# Mutating an antibody Fv against ribosomal protein eL20

The target was large ribosomal subunit protein eL20 from the TACK group of archaea.

Target sequence: MPEVKVFLIEGEMRMGLFKQRFSKTIKALKPEHAVEKLYSLLGSNHKLKRDQITIKRIVELEEEAVVGEAK

Starting Fv: VH: QVQLVQSGAEVKKPGASVKVSCRASGYTFTLSNYSWVRQAPGQGLEWMGWIIPLIGNTDYSQKLQGRVTMTTDTSTNTVYMELRTLQSDDTAVYYCARIHYSYLSSGGIYEEYVWGQGTTVTVSS VL: DVVMTQSPLSLPVTLGQPASISCRSSQSLLDSDGNNYLNWFQQGPGQSPRRLIYKASNRDSGVPDRFSGSGSGTDFTLKISRVEAEDVGVYYCMQDFYIRYTFGGGTKVEIK

This is the structural model for those sequences.
């Protein structure tokens, strides 16, 4: 059975003249899927195209780290 | 243990291109961030750019935009840096560096840089 | 790109004495998470760089406790409490807060 994993994805969004950091925790079966979910999330929330989103870091987290972040 | 092994020294003429390789061992290649850093003789370190193999995502230093391209080959766990239109001031040792991520029992994320041995590129007329 | 300025450029020191290196960033490196994204690297003659300090004040794995980092925002300091012969080399600050990383110009530490 494939295991759902948790990924921390961090980077920067370009919004006109402004840049803003992002840090998101995404549940997915694969890191590629987590990246697609991230693009969808940021695009929906901020009306951003993919070329406005620069992913700097992708980290697979252990299940214990996810529980600690749930606050 | 993680090791980064770089290709051998190169001698080039002005106007040529060079492509330096960096092969990673011991870890999942695709999630890491790989940076290239160069050092001209007697000079300081200069960051050139980074790449994330999973998505092919890159960013380059402003100085090198248009002249540098970083690529990967996931079948060989290798990162490449190509520098075009070489000039004599591109003579340097070129290093690759990788960030390795570890989870701490406290729930924090530790980041470790692992450096390759460097590749000397000489550009002479 | 963010400019990183180190001082001094050359630092002759006596064995066993303290040493201090300054680094200034043209833009703040302090994030809303409270961390300063400033690294210190050491490079011995003919060697690859080695990270000493990350996030301004945390020692990297295997780094002796005589090395310490401090500072916030735009001004940062690396201190060596008692310089040893093996500490000879060039020290660089480097910011990885912004997408495009930048190094300081370096500080050469020598035994006089």
């Amino acid at each position: 059975m494939p295991e759902v994993k948790v990924f921390l994805i961090e980077g920067e969004m370009r919004m006109g003249l402004f840049k803003q950091r992002f840090s998101k925790t995404i549940k997915a079966l694969k890191p590629e899927h987590a990246v697609e979910k991230l693009y969808s999330l940021l695009g929906s929330n901020h009306k951003l195209k993919r070329d406005q989103i620069t992913i700097k870091r992708i980290v697979e987290l252990e299940e214990e780290a996810v529980v600690g972040e749930a606050k | 243990q993680v090791q980064l092994v770089q290709s051998g020294a190169e001698v080039k003429k002005p106007g040529a291109s060079v492509k330096v390789s960096c092969r990673a061992s011991g870890y999942t290649f695709t999630l890491s961030n790989y940076s290239w850093v160069r050092q001209a003789p007697g000079q300081g370190l200069e960051w050139m750019g980074w790449i994330i193999p999973l998505i092919g995502n890159t960013d380059y230093s402003q100085k090198l935009q248009g002249r540098v391209t970083m690529t990967t080959d996931t079948s060989t766990n290798t990162v490449y840096m190509e520098l075009r239109t070489l000039q004599s001031d591109d003579t340097a040792v070129y290093y690759c560096a990788r960030i390795h991520y570890s989870y701490l029992s406290s729930g924090g994320i530790y980041e470790e840089y692992v450096w390759g041995q460097g590749t000397t590129v000489t550009v002479s007329s | 790109d963010v400019v990183m300025t180190q001082s001094p450029l050359s630092l002759p020191v006596t064995l066993g004495q303290p040493a201090s290196i300054s680094c200034r960033s043209s833009q703040s490196l302090l994030d809303s998470d409270g961390n300063n994204y400033l690294n210190w690297f050491q490079q011995g003659p003919g060697q690859s760089p080695r990270r000493l300090i990350y996030k301004a004040s945390n020692r990297d794995s295997g780094v002796p406790d005589r090395f310490s980092g401090s500072g916030s925002g735009t001004d940062f300091t690396l201190k060596i409490s008692r310089v040893e012969a093996e500490d000879v080399g060039v020290y660089y600050c480097m910011q990885d807060f912004y997408i495009r990383y930048t190094f300081g110009g370096g500080t050469k530490v020598e035994i006089k």

Numbering runs sequentially along each chain, and antibody residues carry a VH or VL label. All structures were predicted, and each effect on binding was a computational judgment of the modelled interface, with nothing measured.

The starting Fv sat across the target's T54–V59 strand. VH CDR1 and CDR2 covered this strand and the helical residues P31, E32 and V35, while VH CDR3 reached target L8, R57, V59 and L61. VL lay against target E12 and R21, and both chains met around target K56. This design was the first baseline, and each mutant was built on and compared with the best design so far.

## 1. VH Y101M and VH E111H

VH Y101 lay against target R57 and V59, and VH E111 formed a salt bridge with that arginine. The calculation disfavored the mutant and found no reliable pose. Losing the negative charge beside R57 may have hurt, although the two mutations could not be separated.

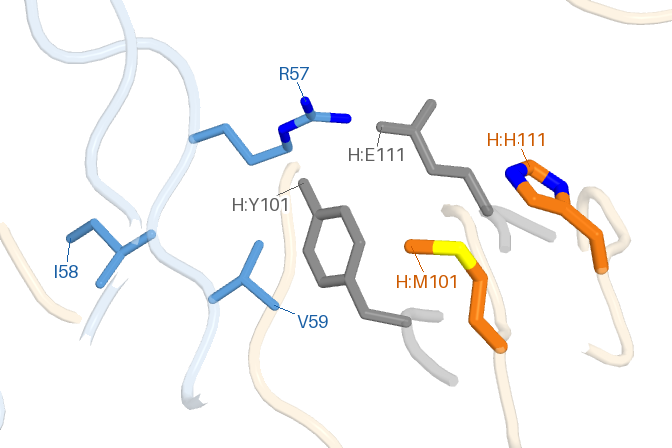
VH Y101M and E111H near target R57 and V59, with old side chains gray, new ones orange and target residues blue. Here and below, any dashes link polar atoms that lie close in one sampled model; the text counts only contacts that most of the models share.

## 2. VH L31F and VH L54I

Both leucines touched target P31, with VH L31 also reaching I58 and VH L54 reaching E32. This pair ranked worse, and its placement was uncertain. Both replacements were hydrophobic, so shape may have mattered more than oiliness here.

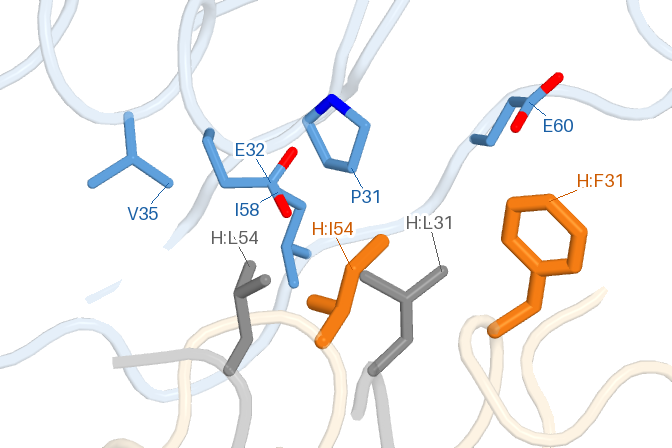
VH L31F and L54I beside target P31, E32 and I58.

## 3. VH L54W and VL F97W

VH L54 rested on target P31 and E32, and VL F97 on target R21. The double tryptophan was strongly disfavored. No dependable pose emerged, perhaps because one of the bulky indole rings lacked room.

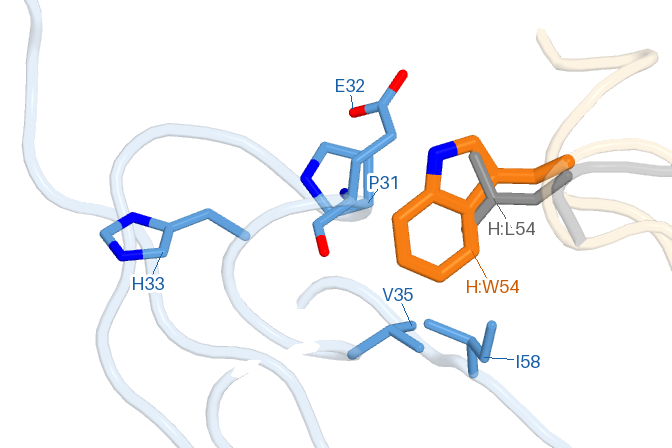
VH L54W near target P31 and E32.

## 4. VH N33L and VL Y37L

VH N33 hydrogen-bonded to the backbone of target K56, while VL Y37 grazed target R21. The mutant ranked worse and could not be placed with confidence. Leucine's side chain cannot form hydrogen bonds, a plausible cost beside the target's backbone.

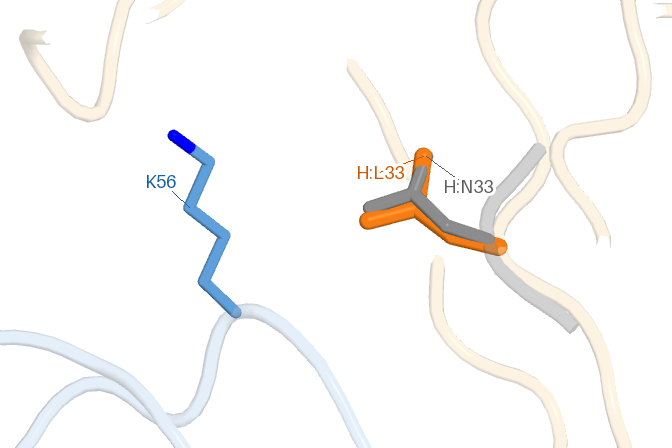
VH N33L next to target K56.

## 5. VH L31W, VH L54F and VH Y103D

The two leucines flanked target P31, and VH Y103 leaned on target L61. Together the mutations ranked far worse, leaving the pose unresolved. Crowding around the proline or a charge beside the target's leucine could have been responsible.

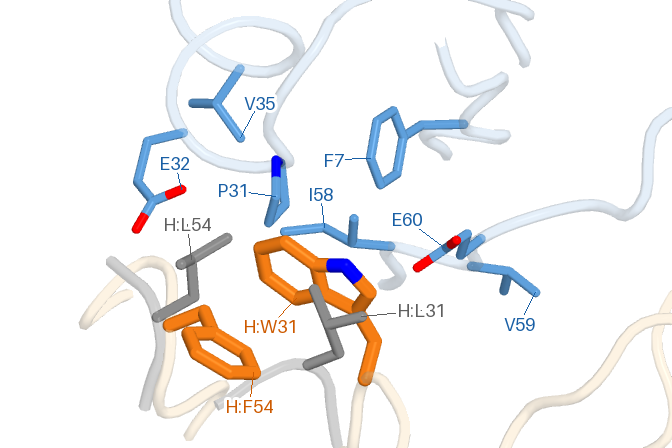
VH L31W and L54F around target P31, E32 and I58.

## 6. VH N57S, VH S102F and VH Y103S

VH N57 hydrogen-bonded to the backbone of target I55, VH S102 had no lasting contact, and VH Y103 touched target L61. The ranking was essentially unchanged, so the baseline stayed. VH S57 only brushed I55, VH F102 found no steady partner, and VH S103 still reached L61, suggesting that the tyrosine ring was dispensable.

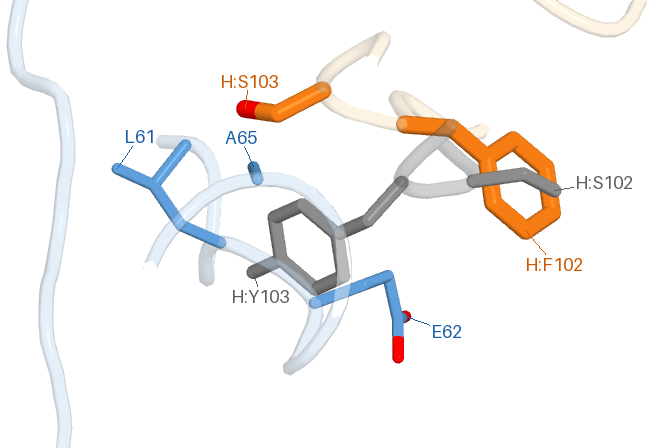
VH S102F and Y103S with target L61 and A65.

## 7. VH T30K, VH N57S and VL Y101L

VH T30 made no steady contact, VH N57 bonded to the target I55 backbone, and VL Y101 lay against target K56. The calculation favored this mutant, and all three mutations entered the baseline.

VH K30 formed a salt bridge with target E32, and VH S57 kept the backbone bond. VL L101 drew away from K56, while VL Y98 gained a backbone hydrogen bond to it. Either new interaction might explain the gain, but no mutation was isolated.

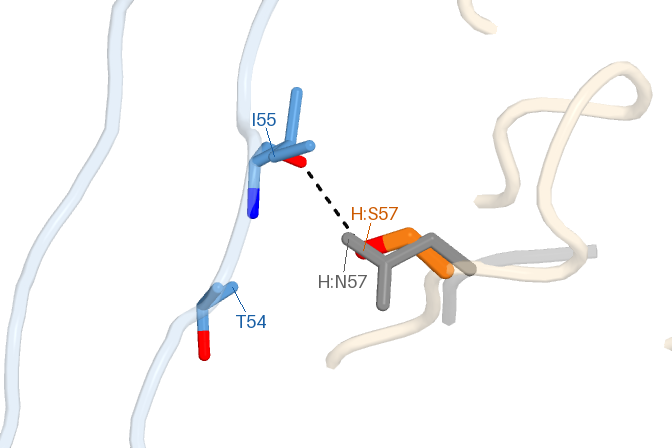
VH N57S beside target T54 and I55.

## 8. VH L31Y and VL I99K

VH L31 covered target P31 and I58, and VL I99 sat among target E12, T54 and K56. The mutant was heavily disfavored and had no trustworthy pose. Every mutant with an aromatic at VH 31 had lost ground, hinting at limited space, though the new lysine might also have been repelled by K56.

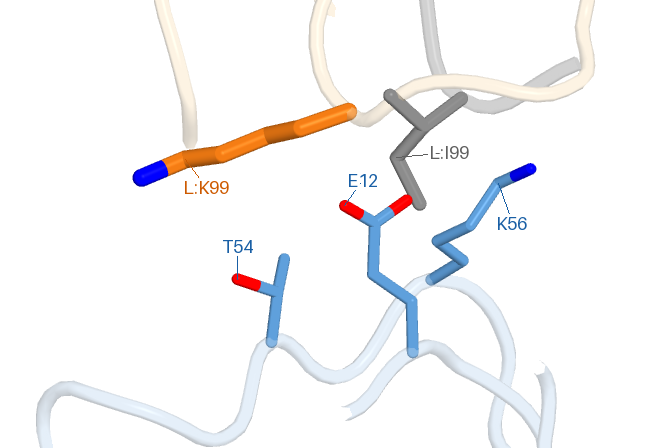
VL I99K among target E12, T54 and K56.

## 9. VH S57E, VH Y101Q and VH I109D

VH S57 bonded to the target I55 backbone, VH Y101 covered target R57 and V59, and VH I109 touched target L8. This combination ranked far worse, with no settled pose. Glutamate normally lacks serine's ability to donate a hydrogen bond, and aspartate would suit the oily L8 poorly, so either may have contributed.

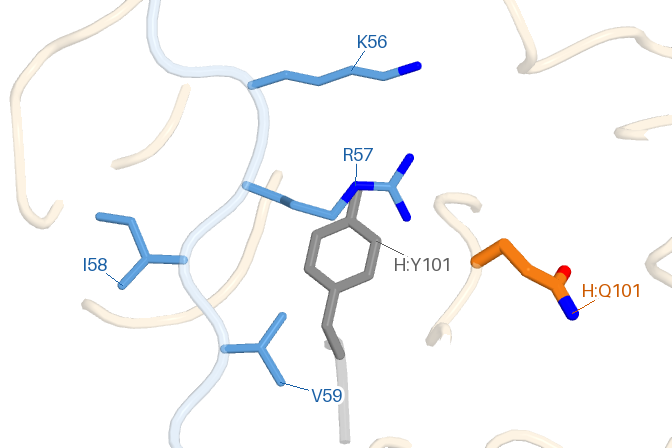
VH Y101Q near target R57 and V59.

## 10. VH I55L and VH Y103W

VH I55 nestled against target V35 and I55, while VH Y103 touched target L61 and A65. The pair was disfavored. VH L55 added contact with target I58, but VH W103 missed A65 and VH S57 lost its backbone bond. The altered side-chain shapes may have unsettled the fit along the strand.

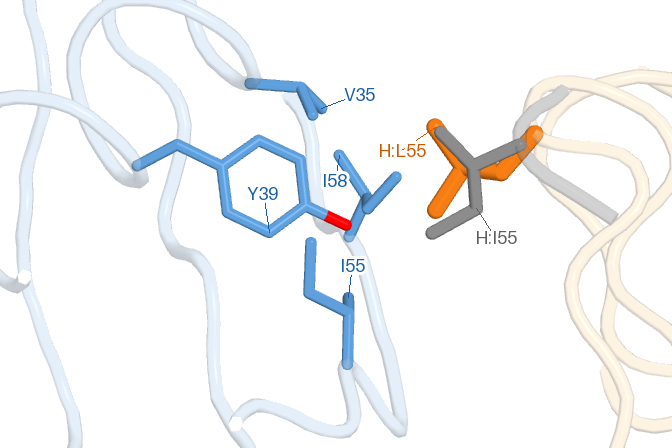
VH I55L with target V35, I55 and I58.

## 11. VH L54K and VH Y101R

VH L54 met target P31 and E32, and VH Y101 met target R57 and V59. The mutant ranked far below the baseline, and its pose was unreliable. Lysine might in principle have paired with E32, but lost leucine packing or repulsion between the new arginine and R57 could have outweighed that.

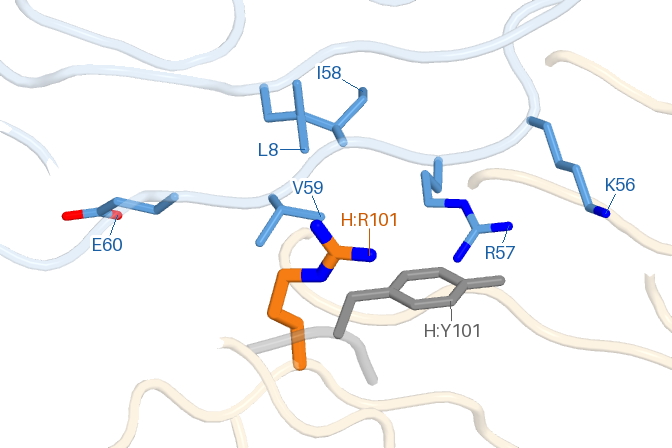
VH Y101R beside target R57 and V59.

## 12. VL D96N and VL F97V

VL D96 made a backbone hydrogen bond to target K56, and VL F97 rested on target R21. The calculation was about neutral, and neither mutation was kept.

VL N96 retained its bond and added another to K56, while VL V97 traded R21 packing for a backbone bond to K56. VL D31 gained a salt bridge with target R57 but approached the like-charged target E10. Gains and losses may have cancelled.

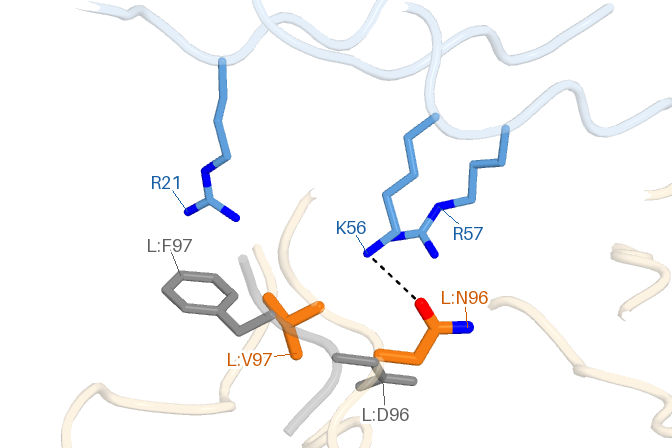
VL D96N and F97V near target R21 and K56.

## 13. VH N33D, VH I52T and VL Y98W

VH N33 and VL Y98 both hydrogen-bonded to target K56, and VH I52 lay on target I55 and K56. These mutations ranked worse.

VH D33 and VH T52 made only glancing contacts, and VL W98 met target E12 and K19 instead of K56. Backbone bonds appeared from VL F97 to target R21 and from VL I99 to target E12, but apparently did not offset the looser hold on the central strand.

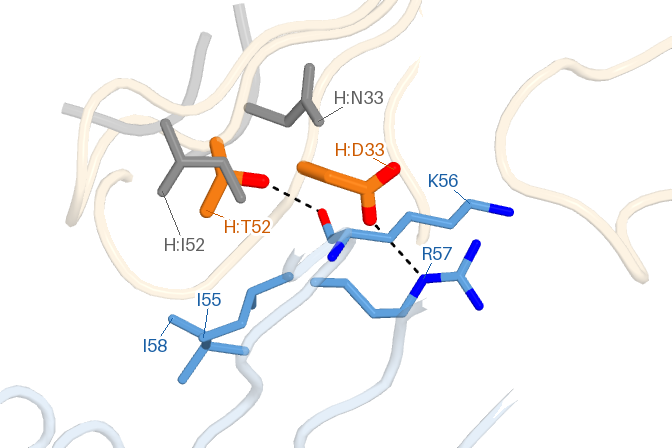
VH N33D and I52T along target I55, K56 and R57.

## 14. VH Y101G and VL Y98G

VH Y101 covered target R57 and V59, and VL Y98 bonded through its backbone to target K56. The calculation favored the double glycine, which became the baseline.

VH G101 made a backbone hydrogen bond to R57, VL G98 kept the bond to K56, and VL D31 came against target R21. VH S57 lost its bond, and VH Y103 lost contact with target L61 and A65. Glycine may have let the loops settle against the strand in a way that methionine, glutamine and arginine at VH 101 could not, though neither glycine was tried alone.

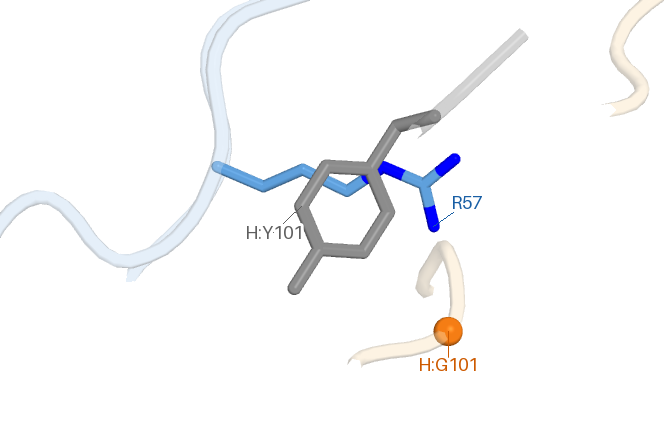
VH Y101G next to target R57.

## 15. VL D33K and VL I99T

VL D33 had no steady partner, whereas VL I99 touched target E12, T54 and K56. The mutant ranked better, and both mutations were carried forward.

The pose shifted, and VL T99 kept the packing while adding a hydrogen bond to E12. VH W50 reached target I55 and VH S57 regained its bond, although VL D31 left target R21 and VL R100 neared the like-charged target K19. Threonine, compact and branched with a hydroxyl, plausibly suited this polar patch. VL K33 made no steady contact, but an indirect contribution remained possible.

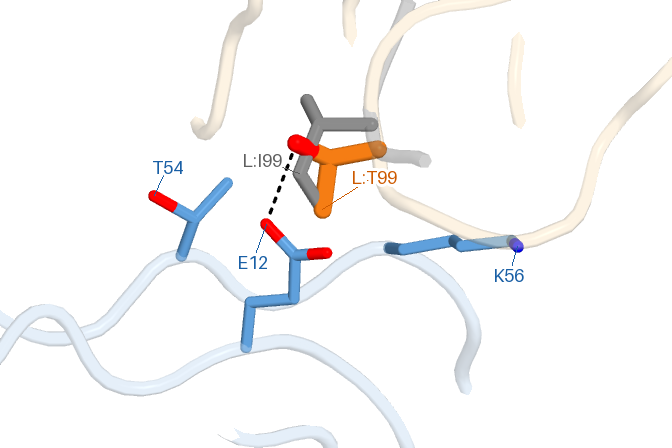
VL I99T among target E12, T54 and K56.

## 16. VH Y34F and VH I55S

VH Y34 had no lasting target contact, and VH I55 pressed against target V35 and I55. The calculation disfavored this mutant. VH F34 stayed out of the interface, and VH S55 only skimmed target V35, Y39 and I55. VH L54 and S57 picked up packing nearby, but serine probably left the hydrophobic patch underfilled.

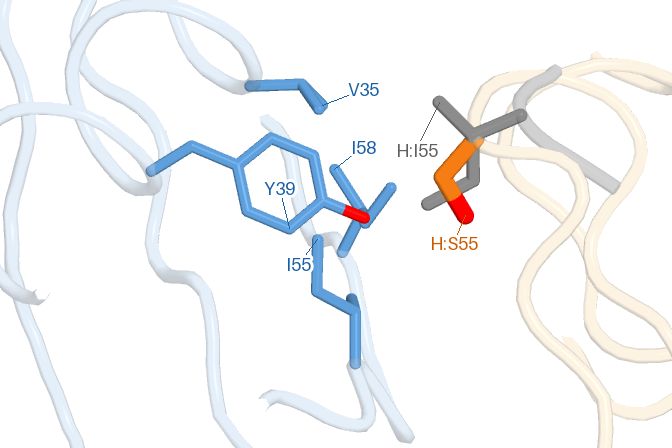
VH I55S near target V35, Y39 and I55.

## The final design and what the target wants

Mutant 15 was the overall best, ranking far better than the start with a confidently predicted interface. It carried VH T30K, N57S and Y101G, with VL D33K, Y98G, I99T and Y101L.

Final Fv: VH: QVQLVQSGAEVKKPGASVKVSCRASGYTFKLSNYSWVRQAPGQGLEWMGWIIPLIGSTDYSQKLQGRVTMTTDTSTNTVYMELRTLQSDDTAVYYCARIHGSYLSSGGIYEEYVWGQGTTVTVSS VL: DVVMTQSPLSLPVTLGQPASISCRSSQSLLDSKGNNYLNWFQQGPGQSPRRLIYKASNRDSGVPDRFSGSGSGTDFTLKISRVEAEDVGVYYCMQDFGTRLTFGGGTKVEIK

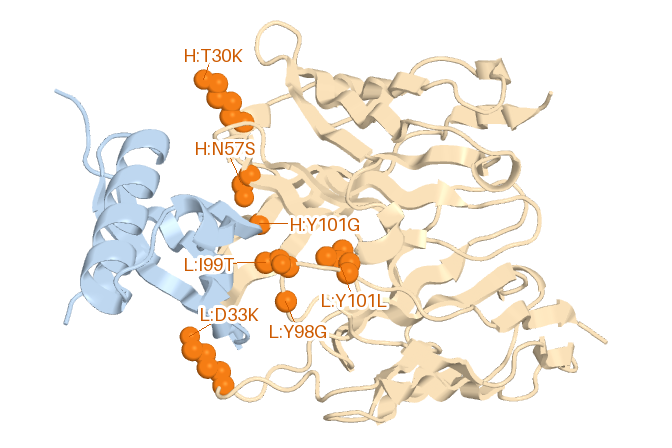
The final complex, with the target pale blue, the Fv pale orange and mutated side chains as orange spheres.

The predictions favored hydrogen bonds along the target's central strand: VH N33 and S57 to the backbone of K56 and I55, and the backbone of VL D96 and G98 to K56. Around these, they favored hydrophobic packing from VH W50 and I52 on the strand, VH L31, L54 and I55 on target P31, V35, I55 and I58, and VH I109 on target L8 and V59.

The target's charged residues were met by VH E111 at R57, VL Y37 and F97 at R21, and the small, polar VL T99 at E12. The salt bridge from VH K30 was not among the final contacts.

The calculations preferred the glycine pair at VH 101 and VL 98. They argued against aromatics at VH 31 or 54, polar replacements at VH 52, 55 or 109, replacing VH N33, and new positive charges beside target K56 or R57. Because every mutant combined mutations, these preferences for single positions remained inferences.